# Side-chain replacements in a minibinder against a DUF4180 protein

The starting design is a helical minibinder of 65 residues, set against a DUF4180 domain-containing protein from Actinomycetes. Every structure and effect on binding described here is inferred by computation, and none has been observed experimentally.

Target sequence: MRQTLGKIATAAHPASRKTGTGAAPTAVAWAGMTSWTLDEVHGVRVFAFAPDGPPVRDAMELVAAAFEHDAEFLVVPAERLAPEFFTLSSGVAGEFLQKLVNYRLRLAVIGDISAHVAASNALRDFVRETNRGRQAWFLETRADLATRLAAPTPHG

Starting binder sequence: NNLSDEEIRRKIREIASAPPEMPDFVRIMGFWLIGVIYEMGLELTEEEERRVERIIERIREYLAQ

This is the structural model for those sequences.
Amino acid sequence: MRQTLGKIATAAHPASRKTGTGAAPTAVAWAGMTSWTLDEVHGVRVFAFAPDGPPVRDAMELVAAAFEHDAEFLVVPAERLAPEFFTLSSGVAGEFLQKLVNYRLRLAVIGDISAHVAASNALRDFVRETNRGRQAWFLETRADLATRLAAPTPHG
Amino acid sequence: NNLSDEEIRRKIREIASAPPEMPDFVRIMGFWLIGVIYEMGLELTEEEERRVERIIERIREYLAQ
């Protein structure tokens, strides 16, 4: 009877299903989302940028979205970030971090960044140390974010 | 496309001078700064090396709490 495990927990309600995207009830609806979302996840108001759109180049886009939607936490899909974000010496990531601190905002970059991390020891080390705090996280999935937000405040 | 040497040297001074009440700023900006210095291969003056060492020490003190 081991076959029953299959595909299960999938119908669990990820945070993004509470807002904006209509009532599609399946994993396909997840994959088909083309708009931003606003959810409350473990008491945290989370604004997630749409997966499609022009690169998010200016950190003030995060601040503007947070202010407009009264959110304290931003999610940016990794593919929405300009490549320069992942080159630390470009200064782009530094400007994002500065704005997060100044405006008391938090960020998750969600998606596969393994190619970037493999190409740069500096980025790998930065991602590792940043993930140990609470201001900004690099995570693979929205489910990973929900798990992190459910946990007690991480060692910082 | 990259930060200039002068911009990074200014960041070293700014982060090293951050008030003690801003531990998250020093921690996050410090790790970013270390990564930038490494990527650029920036040679630091003795004074800049002492400031970076001070930033690292502040990060360690924060993490020890």

The binder sits mainly on its second helix. In the middle of that helix, W32 lies against target A93, G94, L97 and F126, while F31 meets target F126 and E129. Toward one end, binder F25, I28 and M29 cover target L97, V101 and Q135. Toward the other, binder V36, E39 and M40 gather around target S89, which also forms a backbone hydrogen bond with L3 in the binder's N-terminal loop. This design is the first lead, and each step is compared with the current lead.

## Step 1: N1I/R27Y

Replacing N1 in the terminal loop with isoleucine and R27 in helix 2 with tyrosine makes the design more likely to bind, by the model. Position 1 only grazes target S90 in either form. R27 had scant contact with target E129, R132 and G133, whereas Y27 hydrogen-bonds to the E129 backbone. Removing a positive charge near target R132 may also help, although neither replacement is isolated here. Both are carried forward.

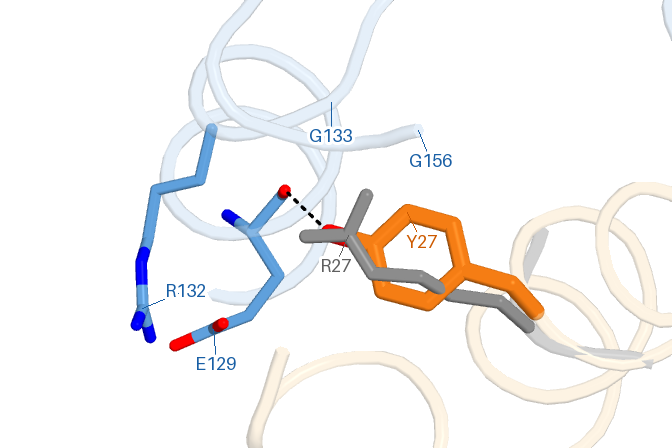
R27Y is shown with the old side chain in gray, the new one in orange and target E129, R132, G133 and G156 in blue. These views use one predicted model apiece and draw its polar contacts as dashes; the text follows the consensus of the predictions, so the two can differ.

## Step 2: M29E/E39G

With M29E and E39G, both in helix 2, the model finds binding far less likely, and the lead stands. M29 rested against target G94, L97 and Q98, while E39 hydrogen-bonded to target L88, S89 and S120. The variant cannot be placed reliably. A charge beside target L97 could be costly, as could a glycine that removes a side chain and loosens the helix.

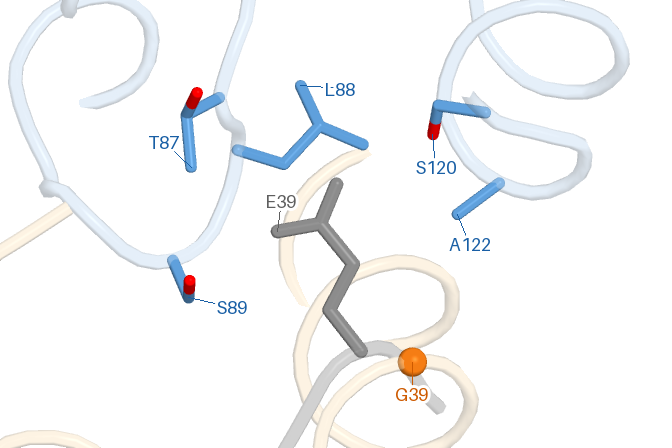
E39G is laid onto the earlier design's pose beside target T87, L88, S89, S120 and A122.

## Step 3: I1Y

Tyrosine at the binder's first position leaves the design about as likely to bind, by the model, and I1 stays. Y1 merely brushes target S89 and S90, much as I1 brushed S90. Elsewhere, binder L63 gains contact with target R132 and binder N2 loses contact with target S89. The chain end seems too loosely engaged to profit from a ring.

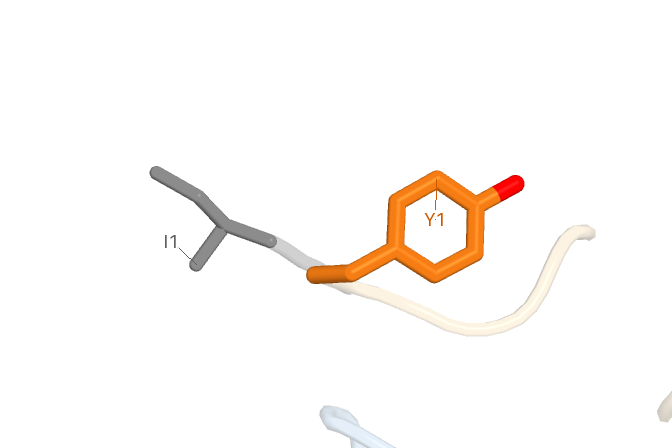
I1Y is shown with no target residue near enough to be drawn.

## Step 4: E39I

Exchanging E39 in helix 2 for isoleucine makes little difference to the modelled likelihood of binding, so the lead keeps glutamate. I39 gives up the hydrogen bonds to target L88, S89 and S120 but still leans on S89 and A122. Binder E14 and F25 gain contacts with target Q98, while binder W32 loses target L97. The glutamate's hydrogen bonds therefore appear dispensable, perhaps because nonpolar contact and adjustments elsewhere compensate.

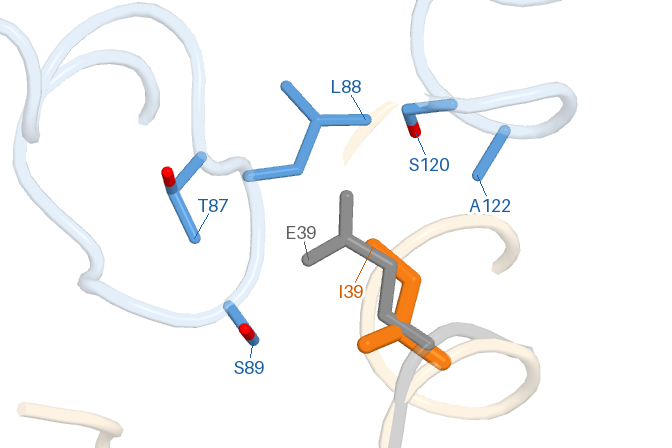
E39I is shown among target T87, L88, S89, S120 and A122.

## Step 5: V36I

The helix 2 replacement V36I yields a design far less likely to bind, by the model, and is dropped. Isoleucine touches target L88 and S89 just as valine did, but binder E39 loses its packing against L88 and a hydrogen bond to S89. The side chain grows by only one carbon, which suggests a tight space where extra bulk disturbs the neighbours.

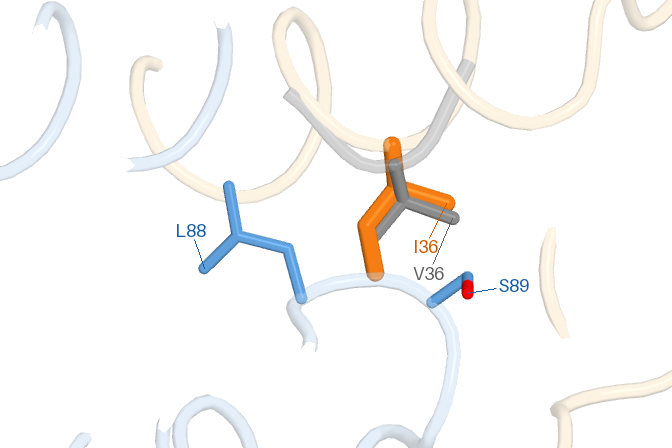
V36I is shown against target L88 and S89.

## Step 6: E14P/E39N

Combining E14P in helix 1 with E39N in helix 2 makes predicted binding much less likely, and neither is kept. E14 only skimmed target Q98, whereas E39 was bonded to target L88, S89 and S120. No dependable arrangement emerges for the variant. Proline may break the first helix, and asparagine may be too short to stand in for glutamate, but the two effects cannot be separated.

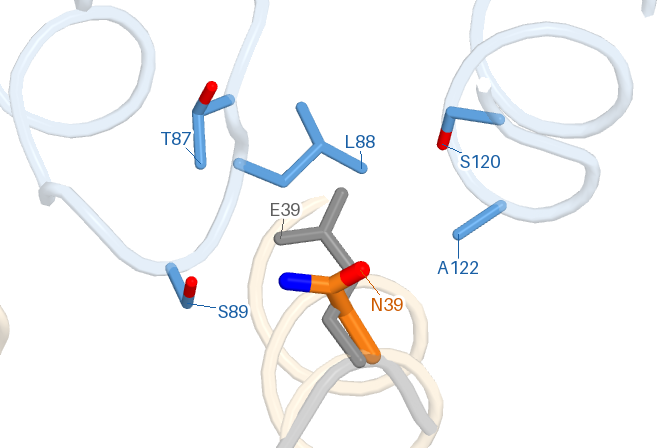
E39N is overlaid on the earlier design's pose with target T87, L88, S89, S120 and A122.

## Step 7: L3S/V36D

A variant with L3S in the terminal loop and V36D in helix 2 is far less likely to bind, by the model, and is set aside. In the current lead, L3 lies against target S89 and G91, and V36 against target L88 and S89. The variant's placement is uncertain. Both replacements strip nonpolar surface from the same patch, and aspartate would probably bury a charge beside target L88.

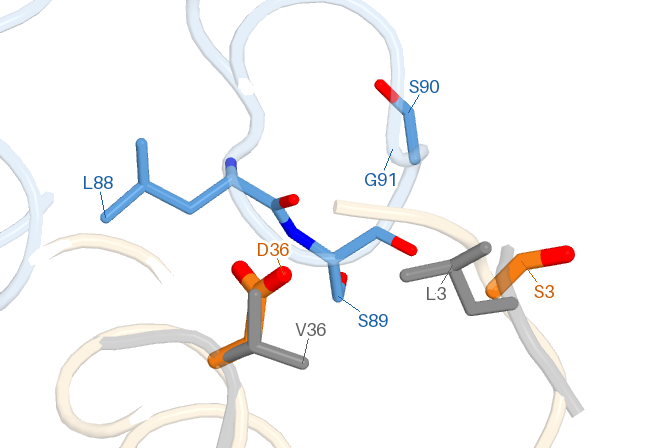
L3S and V36D are laid onto the earlier design's pose near target L88, S89, S90 and G91.

## Step 8: L3D/L63Y

Pairing L3D in the loop with L63Y in helix 3 lowers the modelled likelihood of binding, so both leucines remain. D3 has no lasting contact with the target: the backbone hydrogen bond to target S89 is gone, and binder N2 lets go of S89 too. Position 63 trades contact with target H155 for a hydrogen bond to target E129. Release of the loop plausibly outweighs that new bond, though either replacement could be responsible.

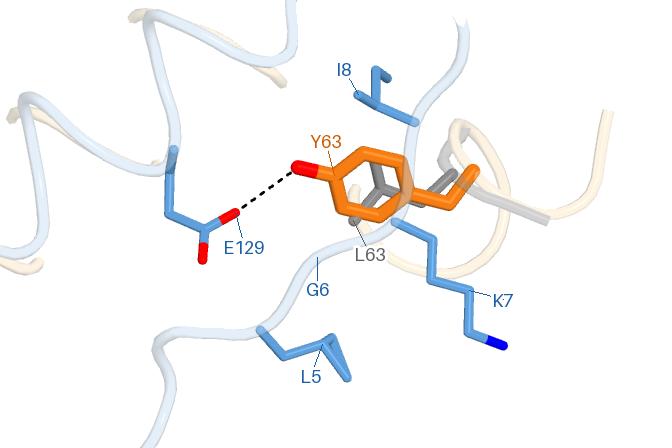
L63Y is shown with the old binder laid onto the new pose, alongside target L5, G6, K7, I8 and E129.

## Step 9: D24Y

With tyrosine replacing D24, early in helix 2, the design is less likely to bind, by the model, and the lead is unchanged. Both side chains make only glancing contact with target Q135, so the contacts do not explain the result. One possibility is that a short polar residue suits the beginning of this helix better than a bulky ring.

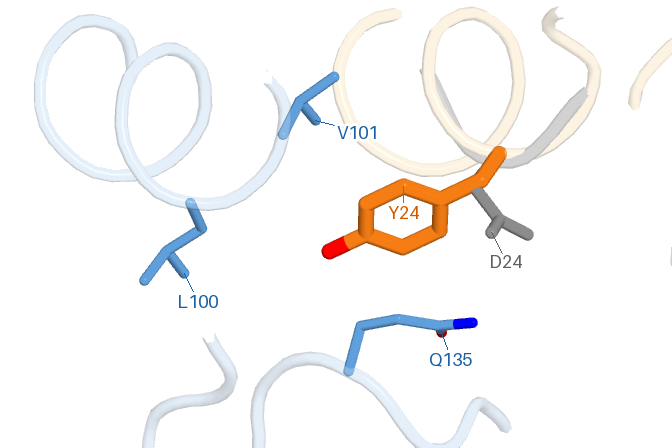
D24Y is shown near target L100, V101 and Q135.

## Step 10: Y27F

The model rates Y27F, in helix 2, as more likely to bind, and it becomes the current lead. The hydrogen bond to the target E129 backbone disappears, and the ring settles against target G133. Binder L63 also gains contact with target R132. Glycine leaves its backbone exposed, and a plain ring may fit that surface better than one whose hydroxyl needs a partner.

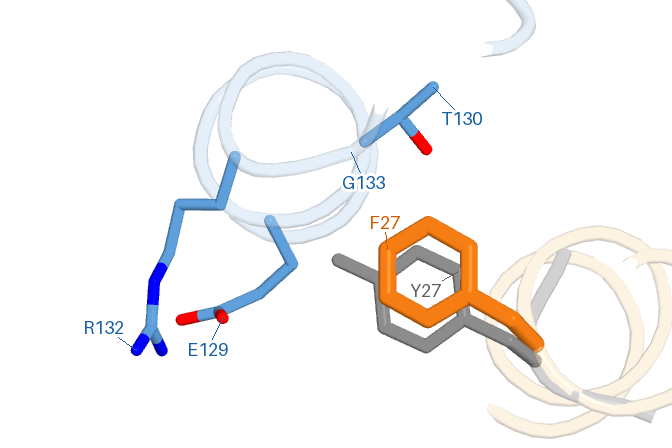
Y27F is shown beside target E129, T130, R132 and G133.

## Step 11: F25Y/V36Y

Placing tyrosines at both F25 and V36 in helix 2 leaves the design far less likely to bind, by the model, and both are discarded. Y25 keeps target V101 but loses Q98, and Y36 shifts from target L88 and S89 to S89 and G91. Binder L3 comes away from target S89, and binder W32 loses its hydrogen bond to the target L88 backbone. Crowding at position 36 would agree with V36I, although F25Y may contribute.

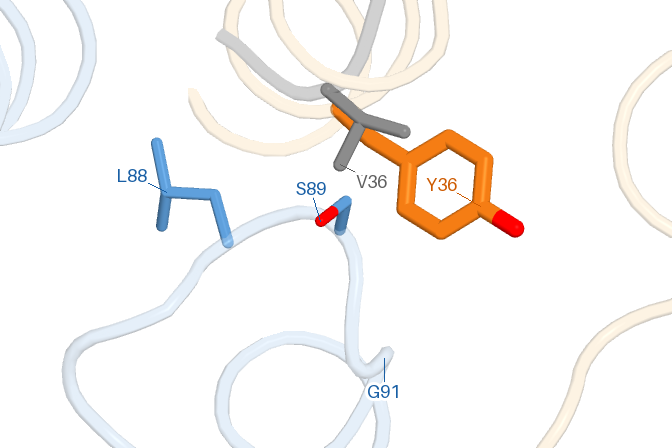
V36Y is shown with target L88, S89 and G91.

## Step 12: Y62Q

Binding is predicted to be about equally likely after Y62Q in helix 3, and the tyrosine is retained. Y62 hardly reached target R134, and Q62 finds no consistent partner. The hydrogen bond from binder W32 to the target L88 backbone also lapses without evident cost. Position 62 appears peripheral in this lead.

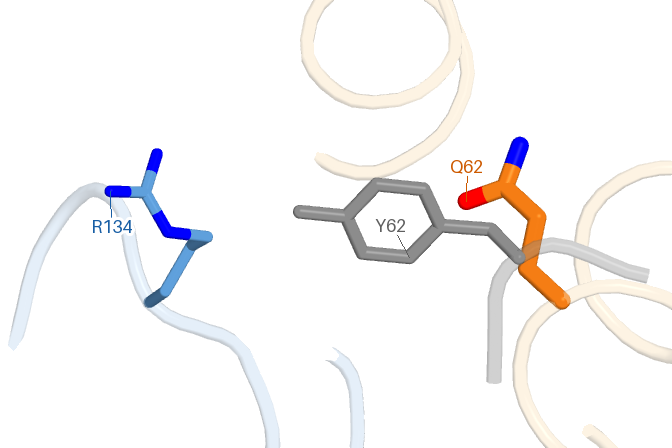
Y62Q is shown near target R134.

## Step 13: D24M

Methionine in place of D24 in helix 2 makes the design far less likely to bind, by the model, so aspartate stays. In the current lead, D24 forms a salt bridge with target R134, which methionine cannot make, and the variant finds no trustworthy position on the target. Yet D24Y did harm when that bridge was absent, so a large, less polar side chain may itself be unwelcome here.

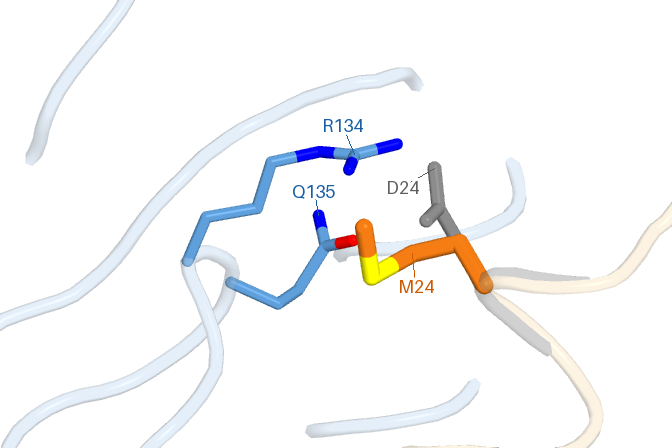
D24M is superimposed on the earlier design's pose beside target R134 and Q135.

## Step 14: F27N/F31Y

Together, the helix 2 replacements F27N and F31Y make binding less likely in the model, and neither is adopted. N27 loses the ring's contact with target G133 and gains nothing stable, while binder L63 parts from target R132. Y31 meets target F126 and E129 as F31 did. The lost contacts point toward position 27, but a penalty for the new hydroxyl at 31 cannot be excluded.

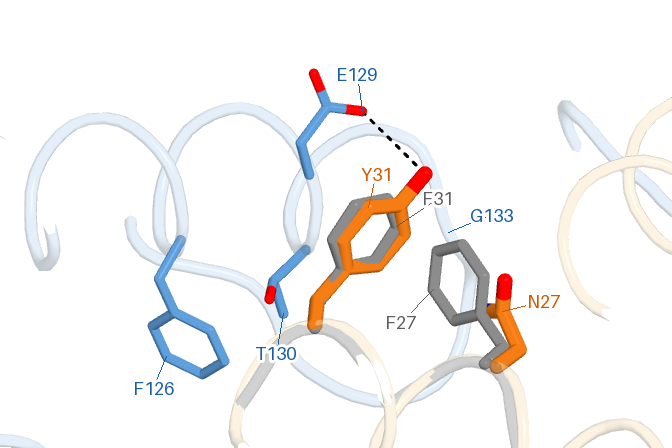
F27N and F31Y are shown with target F126, E129, T130 and G133.

## Step 15: F31L

Leucine at position 31 of helix 2 gives a design that is more likely to bind, by the model, and it takes over as the lead. L31 keeps target F126 and E129 and adds T130. Binder F27 now also reaches T130, and binder I28 reaches target V101, although binder W32 loses target L97. The smaller nonpolar side chain may let the helix seat more closely.

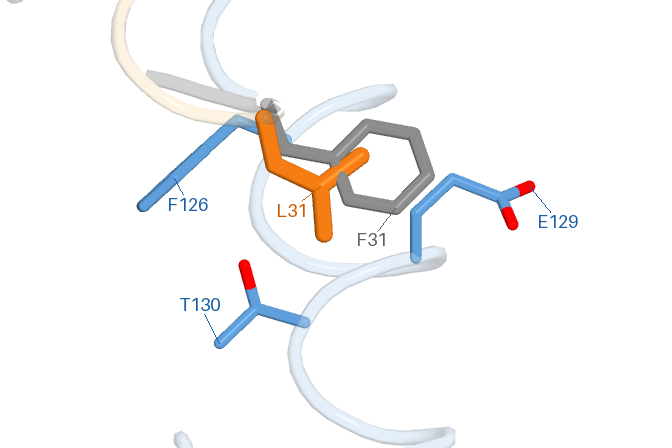
F31L is shown against target F126, E129 and T130.

## Step 16: I1Q/D24T

With I1Q at the terminus and D24T in helix 2, the computed likelihood of binding is essentially unchanged, and the lead holds. Q1 remains at the fringe near target S90. T24 keeps contact with target Q135 but lacks the salt bridge to R134. Binder F27 and I28 lose their newly gained contacts, and binder E39 shifts its packing from target S89 to T87. The salt bridge thus seems optional when position 24 stays short and polar, unless I1Q masks a loss.

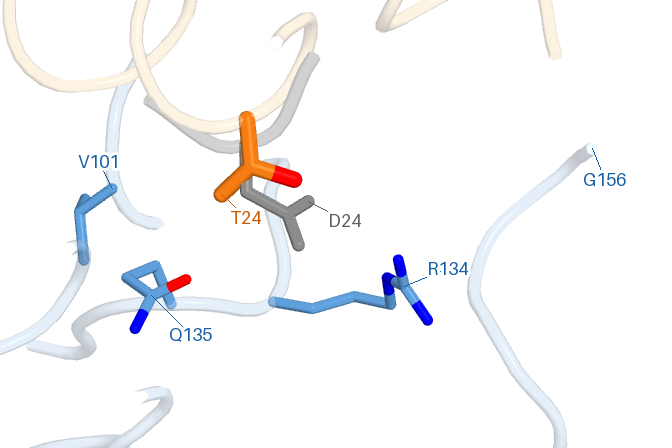
D24T is shown among target V101, R134, Q135 and G156.

## Step 17: I28S

The helix 2 replacement I28S is about as likely to bind as the current lead, by the model, and is not taken up. I28 pressed against target L97, V101, T130 and Q135, whereas serine only skirts L97, F126 and Q135. Meanwhile binder W32 gains packing against target L88 and L97, which may offset the lost nonpolar surface.

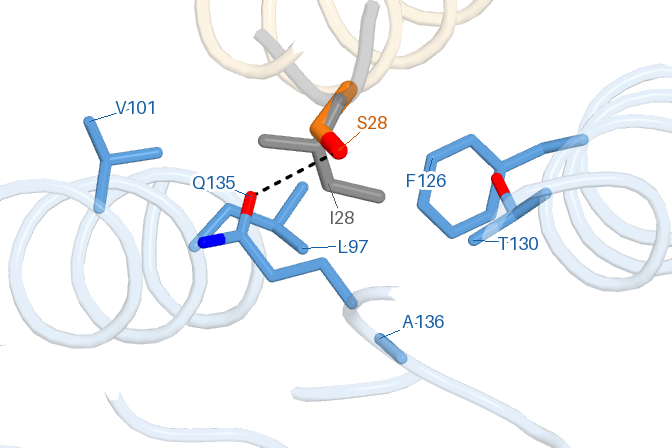
I28S is shown with target L97, V101, F126, T130, Q135 and A136.

## The final design: N1I/R27F/F31L

The best design is the lead from step 15. By the model, it is far more likely to bind than the start, and its interface is predicted with confidence.

Final binder sequence: INLSDEEIRRKIREIASAPPEMPDFVFIMGLWLIGVIYEMGLELTEEEERRVERIIERIREYLAQ

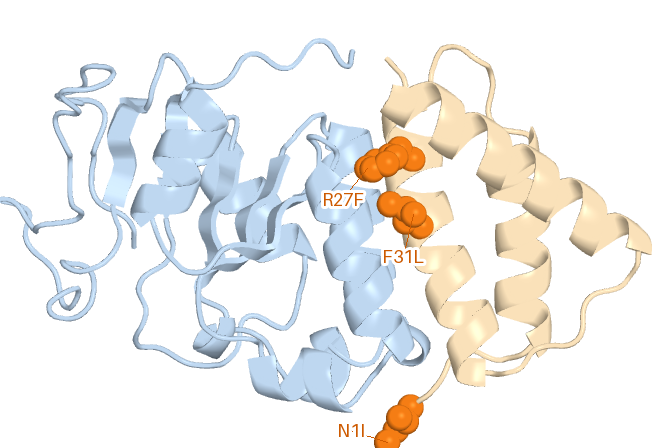
The whole final complex is shown with the target in pale blue, the binder in pale orange and the side chains changed by N1I/R27F/F31L as orange spheres.

## What this target wants from a binder

The predictions favor a largely nonpolar helix face laid across target G94, L97, V101 and F126. Binder W32 occupies its centre, with F25 and M29 alongside, although none of these is varied alone. Beside target F126 to G133, the clearest preferences are for phenylalanine over tyrosine at binder position 27 and leucine over phenylalanine at 31. Nonpolar fit seems to count for more there than an added hydrogen bond.

Around target L88 and S89, the predictions favor a compact valine at binder position 36, where even isoleucine is very costly. They also support keeping binder L3, though it is only replaced in pairs. Binder position 39 accepts glutamate or isoleucine, and position 24 does best with a short polar residue, aspartate or threonine. Binder positions 1, 28 and 62 tolerate the replacements tried.

The changes to avoid in the binder are extra bulk at 36 and large side chains at 24. On the weaker evidence of paired replacements, the predictions also disfavor negative charge at 29 or 36, small polar residues at 3 or 27, glycine or asparagine at 39, and proline within helix 1.